# Shaping a nanobody against an MlrC domain

An arginine on a helix, flanked by glutamine and acidic side chains, stands in the middle of this binding site. The target is an Acinetobacter protein containing the N-terminal domain of MlrC, a microcystin-LR degradation protein, and the binder is a nanobody. All structures and binding outcomes here were computed, not measured.

Target sequence: MKKIIIAGFQHETNTFAPTKASYADFVQGGGFPPLSRGADVLKFREQNIPIGGFIQQAEQFGYQLLPVIWAGTSPSAHVEQCTYQRICDEIIASIQQHPAASGRCSVSGSAWRHGQ

Starting nanobody: QVQLQESGGGLVQAGGSLRLSCAASGSISSFNGMDWDRQAPGKQRELVATINGRGIANYADSVKGRFTISRDNAKNTVYLQMNSLKPEDTAVYYCNAGSVSSYTYFYDYWGQGTQVTVSS

In silico complex, binder last:
């Protein structure tokens, strides 16, 4: 059975907004579900957000899902660099723990294939 | 199992400096990242600074240019050098470390916190 990594990192930048997105904003979620890890991410399969559609599609194609993190928040100025680094580094660390997997990841609702 | 212990907090006048230390009971070379967070009374916990395993550091805008995070793998310790302190920096400061202990789970390890109080 093929394996696929599931991660969501979603933020829309409003260049006129005065306040950047902080880590606390992602924990709270704003207009999105709160930050979630592991199996809790799979609860989003029925949510009307891009990661939910991706989860449903991956299950339909028979993938074994490896859920990592969901982090989303309401539009604001761009994400603070320390917040961005912390979230991205968690996703990268999880990908590195699956080096033999045929990895497909969804970040901000986009899928990609790592170079294996 | 990793334990984190913060030290170096205290009372300091505005414009002063403090250096916080976070000692880990296990090797910090296995962590993907280490952070300092803070929580002021009545406020949410706030990410202040992060440093990854490659030594790349980043900061919240509120502390950038004043605070410096660093790590010493030989001593299993992460530091936060805080300069030009302001009353707004008054908070309990927490050390946090992240590690992937399985293919699907990222674990956060937290210290007990150290109080920093900046008087005007």

Numbering runs sequentially along each chain, with no antibody scheme. At the start, the target's arginine, R86, formed salt bridges with the binder's D35 and D108. CDR2 lay along target Q81, C82, Q85 and D89, while CDR3 reached target A93, Q97 and H98. Each design mutated the baseline, the best nanobody so far.

## Design 1: F106L

Judged against the baseline, F106L's predicted hold on the target was neither firmer nor looser. This CDR3 phenylalanine only grazed target R37 and E90, and leucine made no lasting contact, so there was probably little to lose. The baseline stayed.

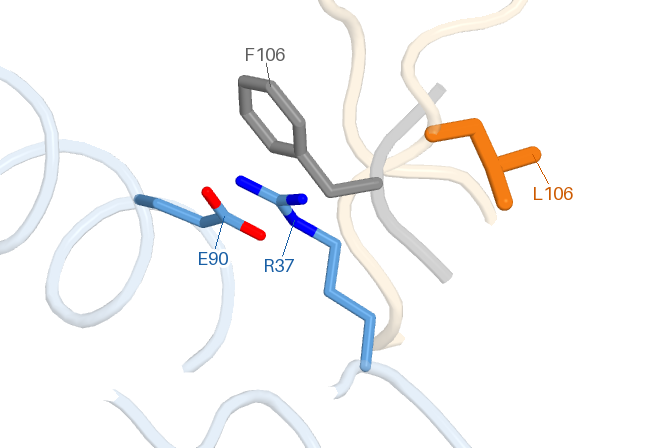
F106L near target R37 and E90, with the old side chain gray, the new one orange and target residues blue. Only one of the repeated predictions is pictured each time, with dashes for its possible hydrogen bonds; the discussion ignores those that don't recur across predictions.

## Design 2: Y103D

For Y103D, the model expected binding to rise. The CDR3 tyrosine had rested against target H98 and made a backbone hydrogen bond to it. Aspartate hardly reached H98, but binder T104 now did, and V100 met target S94. Shedding the ring may have let the loop settle. This became the baseline.

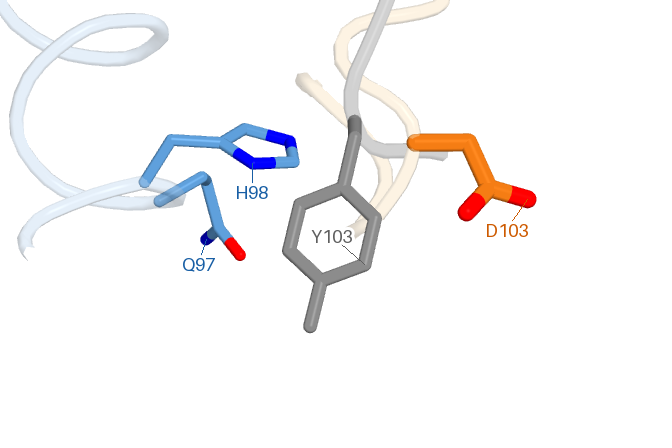
Y103D beside target Q97 and H98.

## Design 3: T50G, I56T, V100A

With T50G, I56T and V100A, the binder likely ranked far below the baseline, and the model could not place it reliably. In CDR2, T50 had covered target C82 and Q85, and I56's backbone had bonded to Q85. V100 had covered target A93, S94 and Q97. Trimming side chains at both patches may have removed too much surface. The baseline stayed.

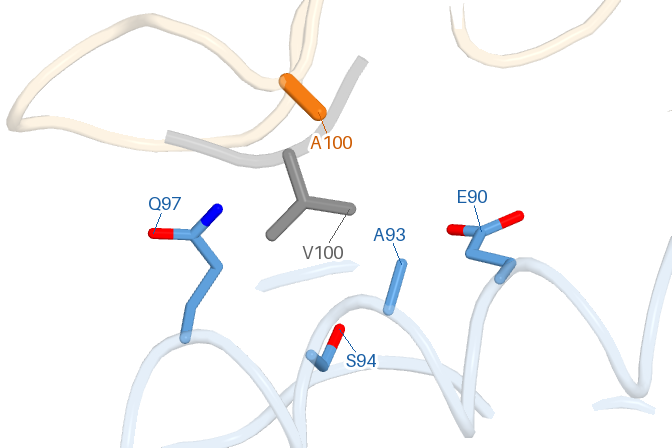
V100A laid onto the earlier pose, with target E90, A93, S94 and Q97.

## Design 4: N52K, S101K, F106L

Introducing N52K, S101K and F106L sharply lowered predicted binding. K52 replaced a hydrogen bond to target D89 with a salt bridge, K101 stayed marginal to target Q97, and L106 lay against target D89 and E90. But the pose shifted, and binder T50 and I56 lost their contacts with target Q85. The new charge pair apparently could not compensate, and the design was dropped.

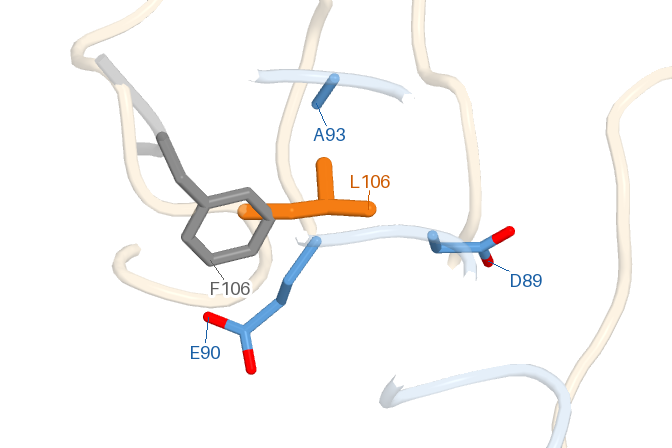
F106L with the old binder laid onto the new pose, near target D89, E90 and A93.

## Design 5: N52G, Y59F, V100I

The prediction for N52G, Y59F and V100I was much weaker binding. Glycine gave up the hydrogen bond to target D89, while F59, like the tyrosine, only brushed target C82. I100 kept valine's contacts and added a backbone bond to target Q97. The lost D89 bond is a plausible cause, though not isolated. The baseline stayed.

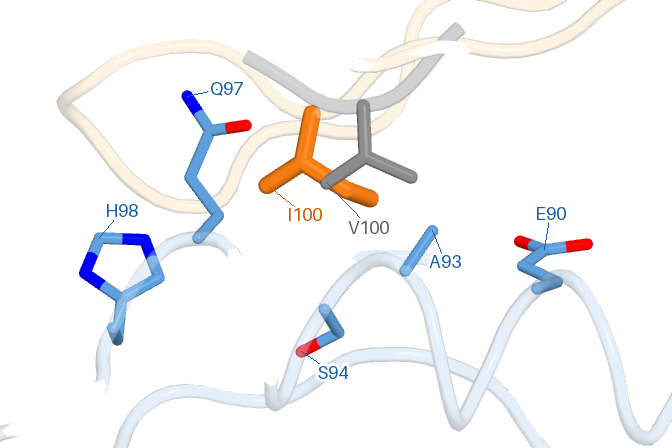
V100I among target E90, A93, S94, Q97 and H98.

## Design 6: I56S

I56S left the predicted grip about as firm as the baseline's. Serine kept the hydrogen bond to target Q85, which comes from the backbone and so needs no large side chain. The mutation was set aside.

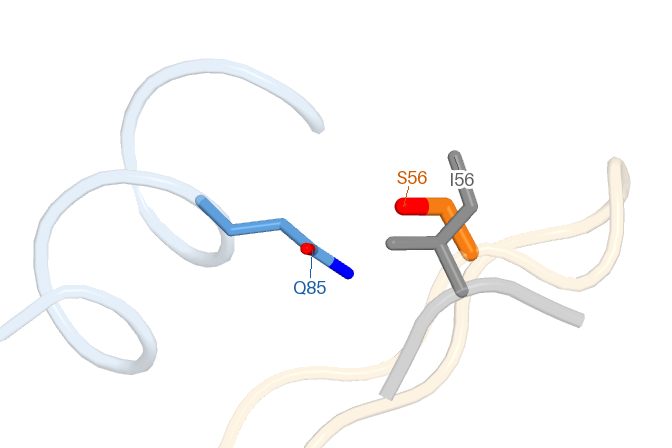
I56S next to target Q85.

## Design 7: M34L

For M34L, the model expected binding to hold. Neither side chain at this CDR1 position had lasting contact with the target, although binder V100 slipped off target Q97. The baseline stayed.

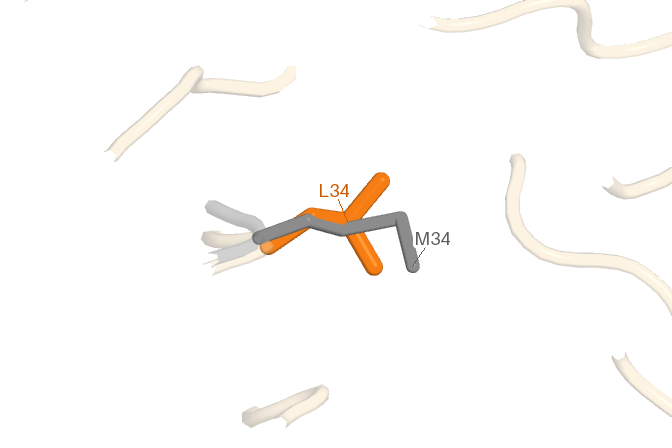
M34L, with no target residue close enough to draw.

## Design 8: G98Y, T104L

With G98Y and T104L, the binder likely ranked above the baseline. Where glycine had offered nothing, tyrosine lay against target R86 and E90, whose long side chains can cushion a ring. L104 lost threonine's backbone bond to target H98 but extended its contacts from target L66 and H98 to S94 and Q97. The backbones of binder V100 and S102 also bonded to Q97. Added buried surface probably helped, and both mutations entered the baseline.

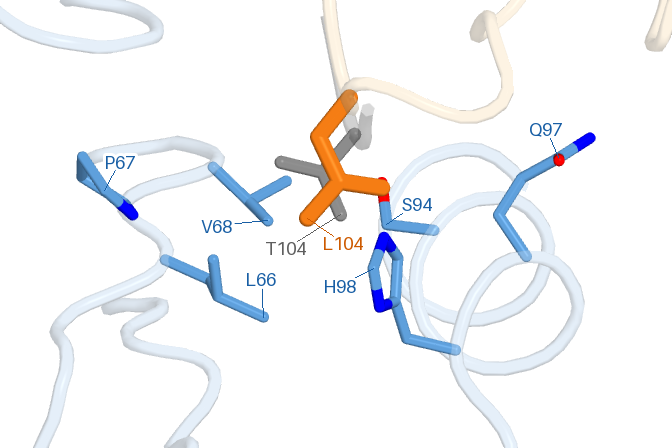
T104L amid target L66, P67, V68, S94, Q97 and H98.

## Design 9: Y98E

Introducing Y98E cut predicted binding steeply. The binder adopted a different pose, with glutamate at target K3, L66 and H98 instead of R86 and E90. An acid might seem to suit R86, but it would also face E90, without the ring's broad surface. Tyrosine stayed.

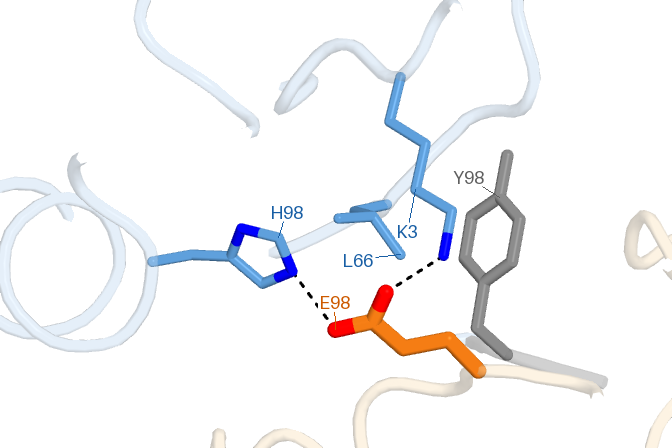
Y98E with the old binder laid onto the new pose, near target K3, L66 and H98.

## Design 10: D35Q, N58L

Computed binding for D35Q with N58L was weaker. In CDR1, glutamine reduced the salt bridge with target R86 to a hydrogen bond. In CDR2, leucine still covered target Q81, C82 and Q85 but could not hydrogen-bond to Q85. Framework L47 also left target R86. Either polar loss could have mattered, and neither mutation was kept.

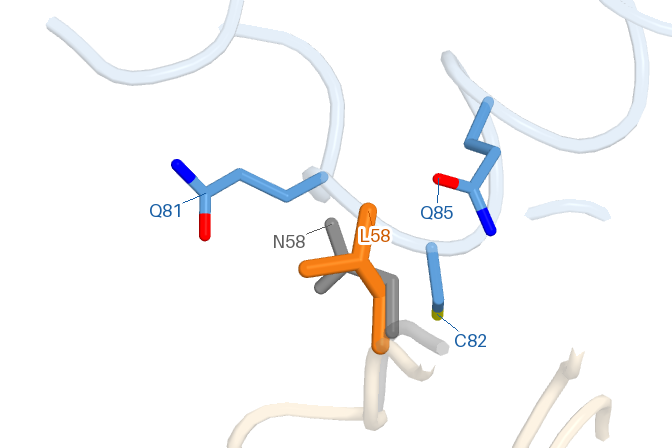
N58L against target Q81, C82 and Q85.

## Design 11: Y98D

Against the baseline, Y98D's predicted hold was far looser, with no dependable pose. Like glutamate, aspartate removed the ring from target R86 and E90 and presumably brought negative charge too near the target's acids. Tyrosine stayed.

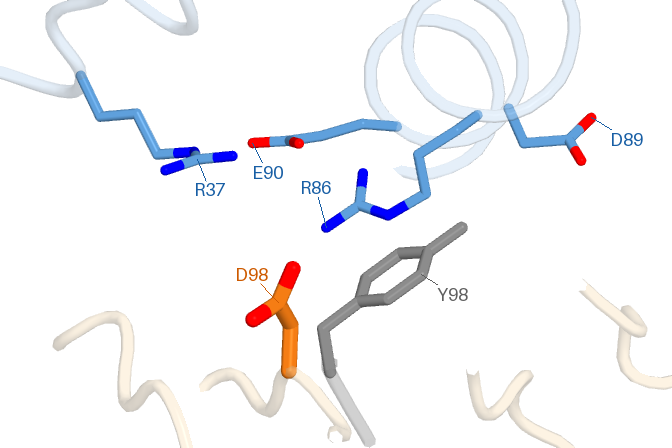
Y98D laid onto the earlier pose, with target R37, R86, D89 and E90.

## Design 12: T50S, I56H, V100S

For T50S, I56H and V100S, the model expected binding to fall a long way. S50 no longer covered target C82 and Q85, and both H56 and N58 lost their bonds to Q85. S100 made side-chain hydrogen bonds to target S94 and Q97, which seemingly could not offset the loosened CDR2. The baseline stayed.

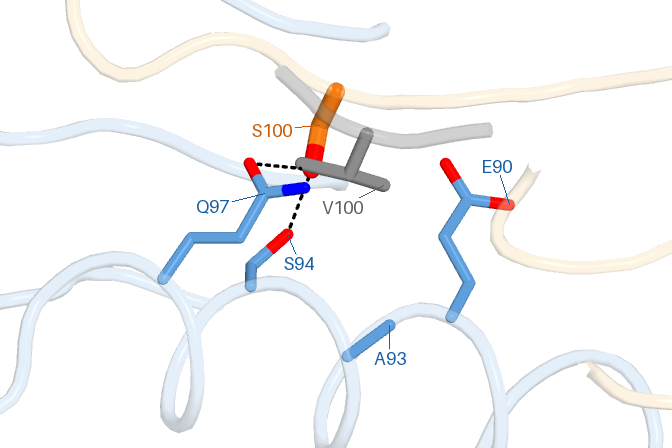
V100S near target E90, A93, S94 and Q97.

## Design 13: F106I

With F106I, the binder likely ranked below the baseline. Isoleucine still touched target R37 and E90, but binder S102 lost its backbone bond to target Q97. Unlike in design 1, the phenylalanine was now well seated, and a flat ring may fit there better than a branched chain. It was retained.

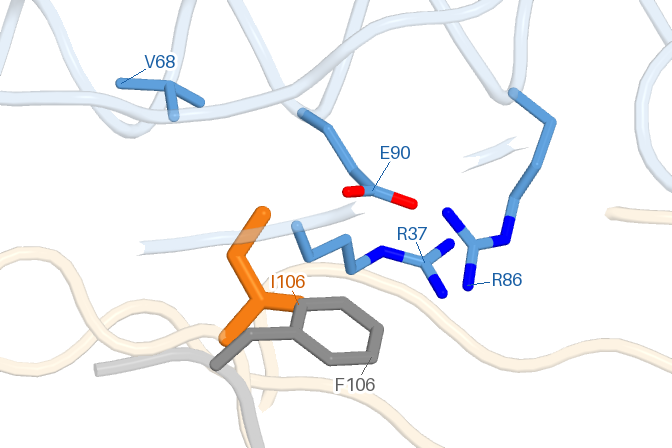
F106I among target R37, V68, R86 and E90.

## Design 14: N58S

Introducing N58S left predicted binding intact. Serine gave up some contact with target Q85 but kept the hydrogen bond to it and still touched target Q81 and C82. A small polar group appeared sufficient. The baseline stayed.

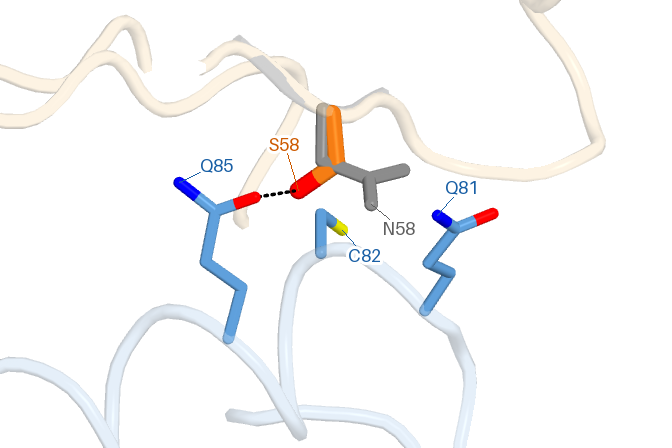
N58S beside target Q81, C82 and Q85.

## Design 15: N52H, N58Q

The computed result for N52H with N58Q was far weaker binding. H52 still touched target D89, and Q58 still touched target Q81, C82 and Q85, but both lost their hydrogen bonds. Binder Y98 also left target E90. The larger side chains probably could not aim their polar groups suitably, and the design was dropped.

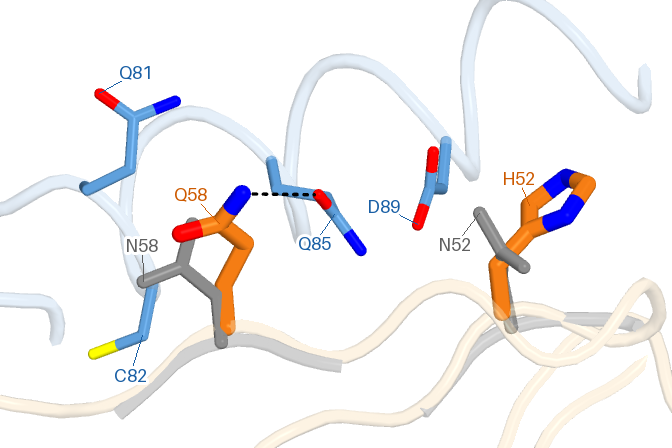
N58Q and N52H along target Q81, C82, Q85 and D89.

## Design 16: N58L, Y98Q, V100L

N58L, Y98Q and V100L made the predicted grip much looser, and no trustworthy pose emerged. They removed a hydrogen-bond partner for target Q85, took the ring from target R86 and E90, and enlarged the side chain at target S94. Their separate effects are unknown. The baseline stayed.

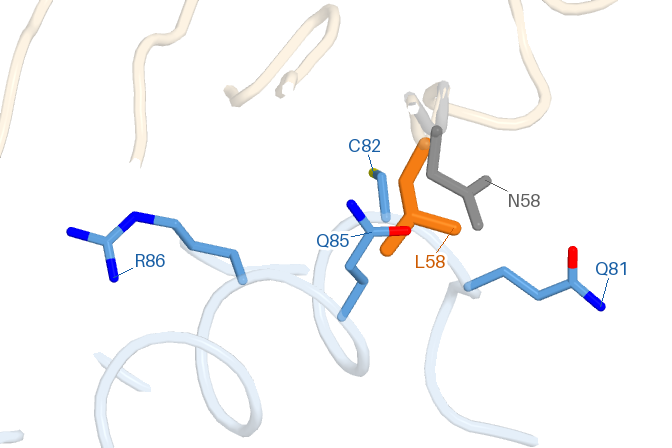
N58L laid onto the earlier pose, with target Q81, C82, Q85 and R86.

## Design 17: A57T, N58S, Y98D

For A57T, N58S and Y98D, the model expected a steep fall in binding and found no convincing pose. A57 had only skimmed target Q85, and N58S alone was neutral. Y98D had been similarly damaging by itself, making it the likely cause. The baseline stayed.

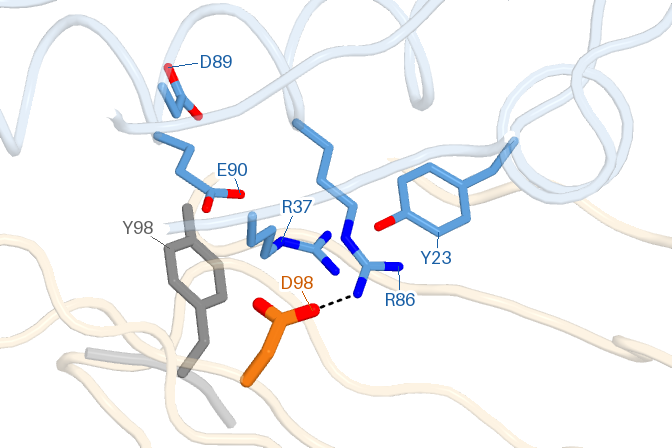
Y98D with target Y23, R37, R86, D89 and E90.

## Design 18: I56S, N58S, F106Y

With I56S, N58S and F106Y, the binder likely ranked above the baseline. Both serines preserved the hydrogen bonds to target Q85. Y106 kept the ring against target R37 and E90 and added a hydrogen bond to target R86. Each serine had been neutral alone, which points to the tyrosine's hydroxyl, though F106Y was never tested separately. All three were kept.

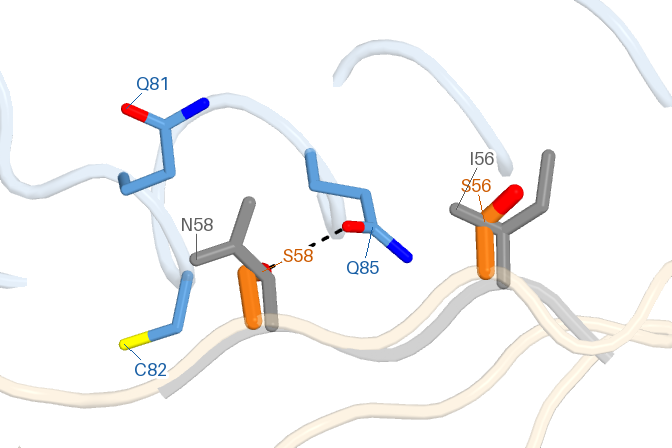
N58S and I56S by target Q81, C82 and Q85.

## What this target wants

Design 18 was the best overall, predicted to bind far better than the start, with a confidently modelled interface. It carried I56S, N58S, G98Y, Y103D, T104L and F106Y.

Final nanobody: QVQLQESGGGLVQAGGSLRLSCAASGSISSFNGMDWDRQAPGKQRELVATINGRGSASYADSVKGRFTISRDNAKNTVYLQMNSLKPEDTAVYYCNAYSVSSDLYYYDYWGQGTQVTVSS

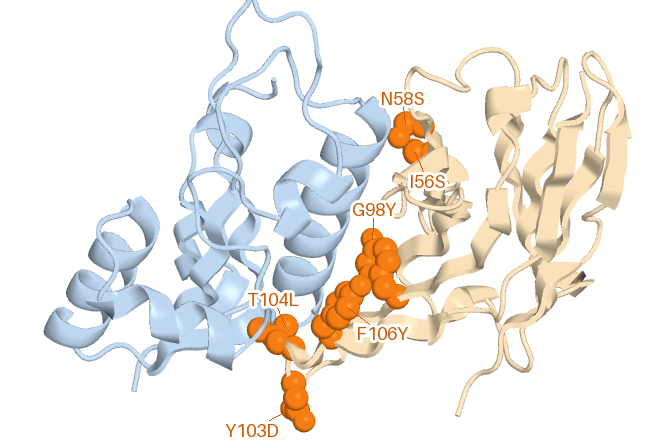
The final complex, with the target pale blue, the binder pale orange and mutated side chains as orange spheres.

The predictions favored surrounding target R86 with an aspartate at binder position 35 and tyrosines at 98 and 106, both rings also resting against target E90. In CDR2, they favored compact polar residues: T50 over target C82 and Q85, N52 bonding to target D89, and serine or asparagine at 58 bonding to Q85. Position 56 worked through its backbone and tolerated serine. Farther along CDR3, the preferred design placed V100 and L104 around target S94, with aspartate at 103. Framework L47 and D61 completed the interface at target Y23 and K20, respectively.

The predictions most clearly disfavored an acid at binder position 98, and also isoleucine at 106. Designs that replaced N52, shrank T50, changed V100 or lost the hydrogen bond from 58 ranked lower too, though always with other mutations present.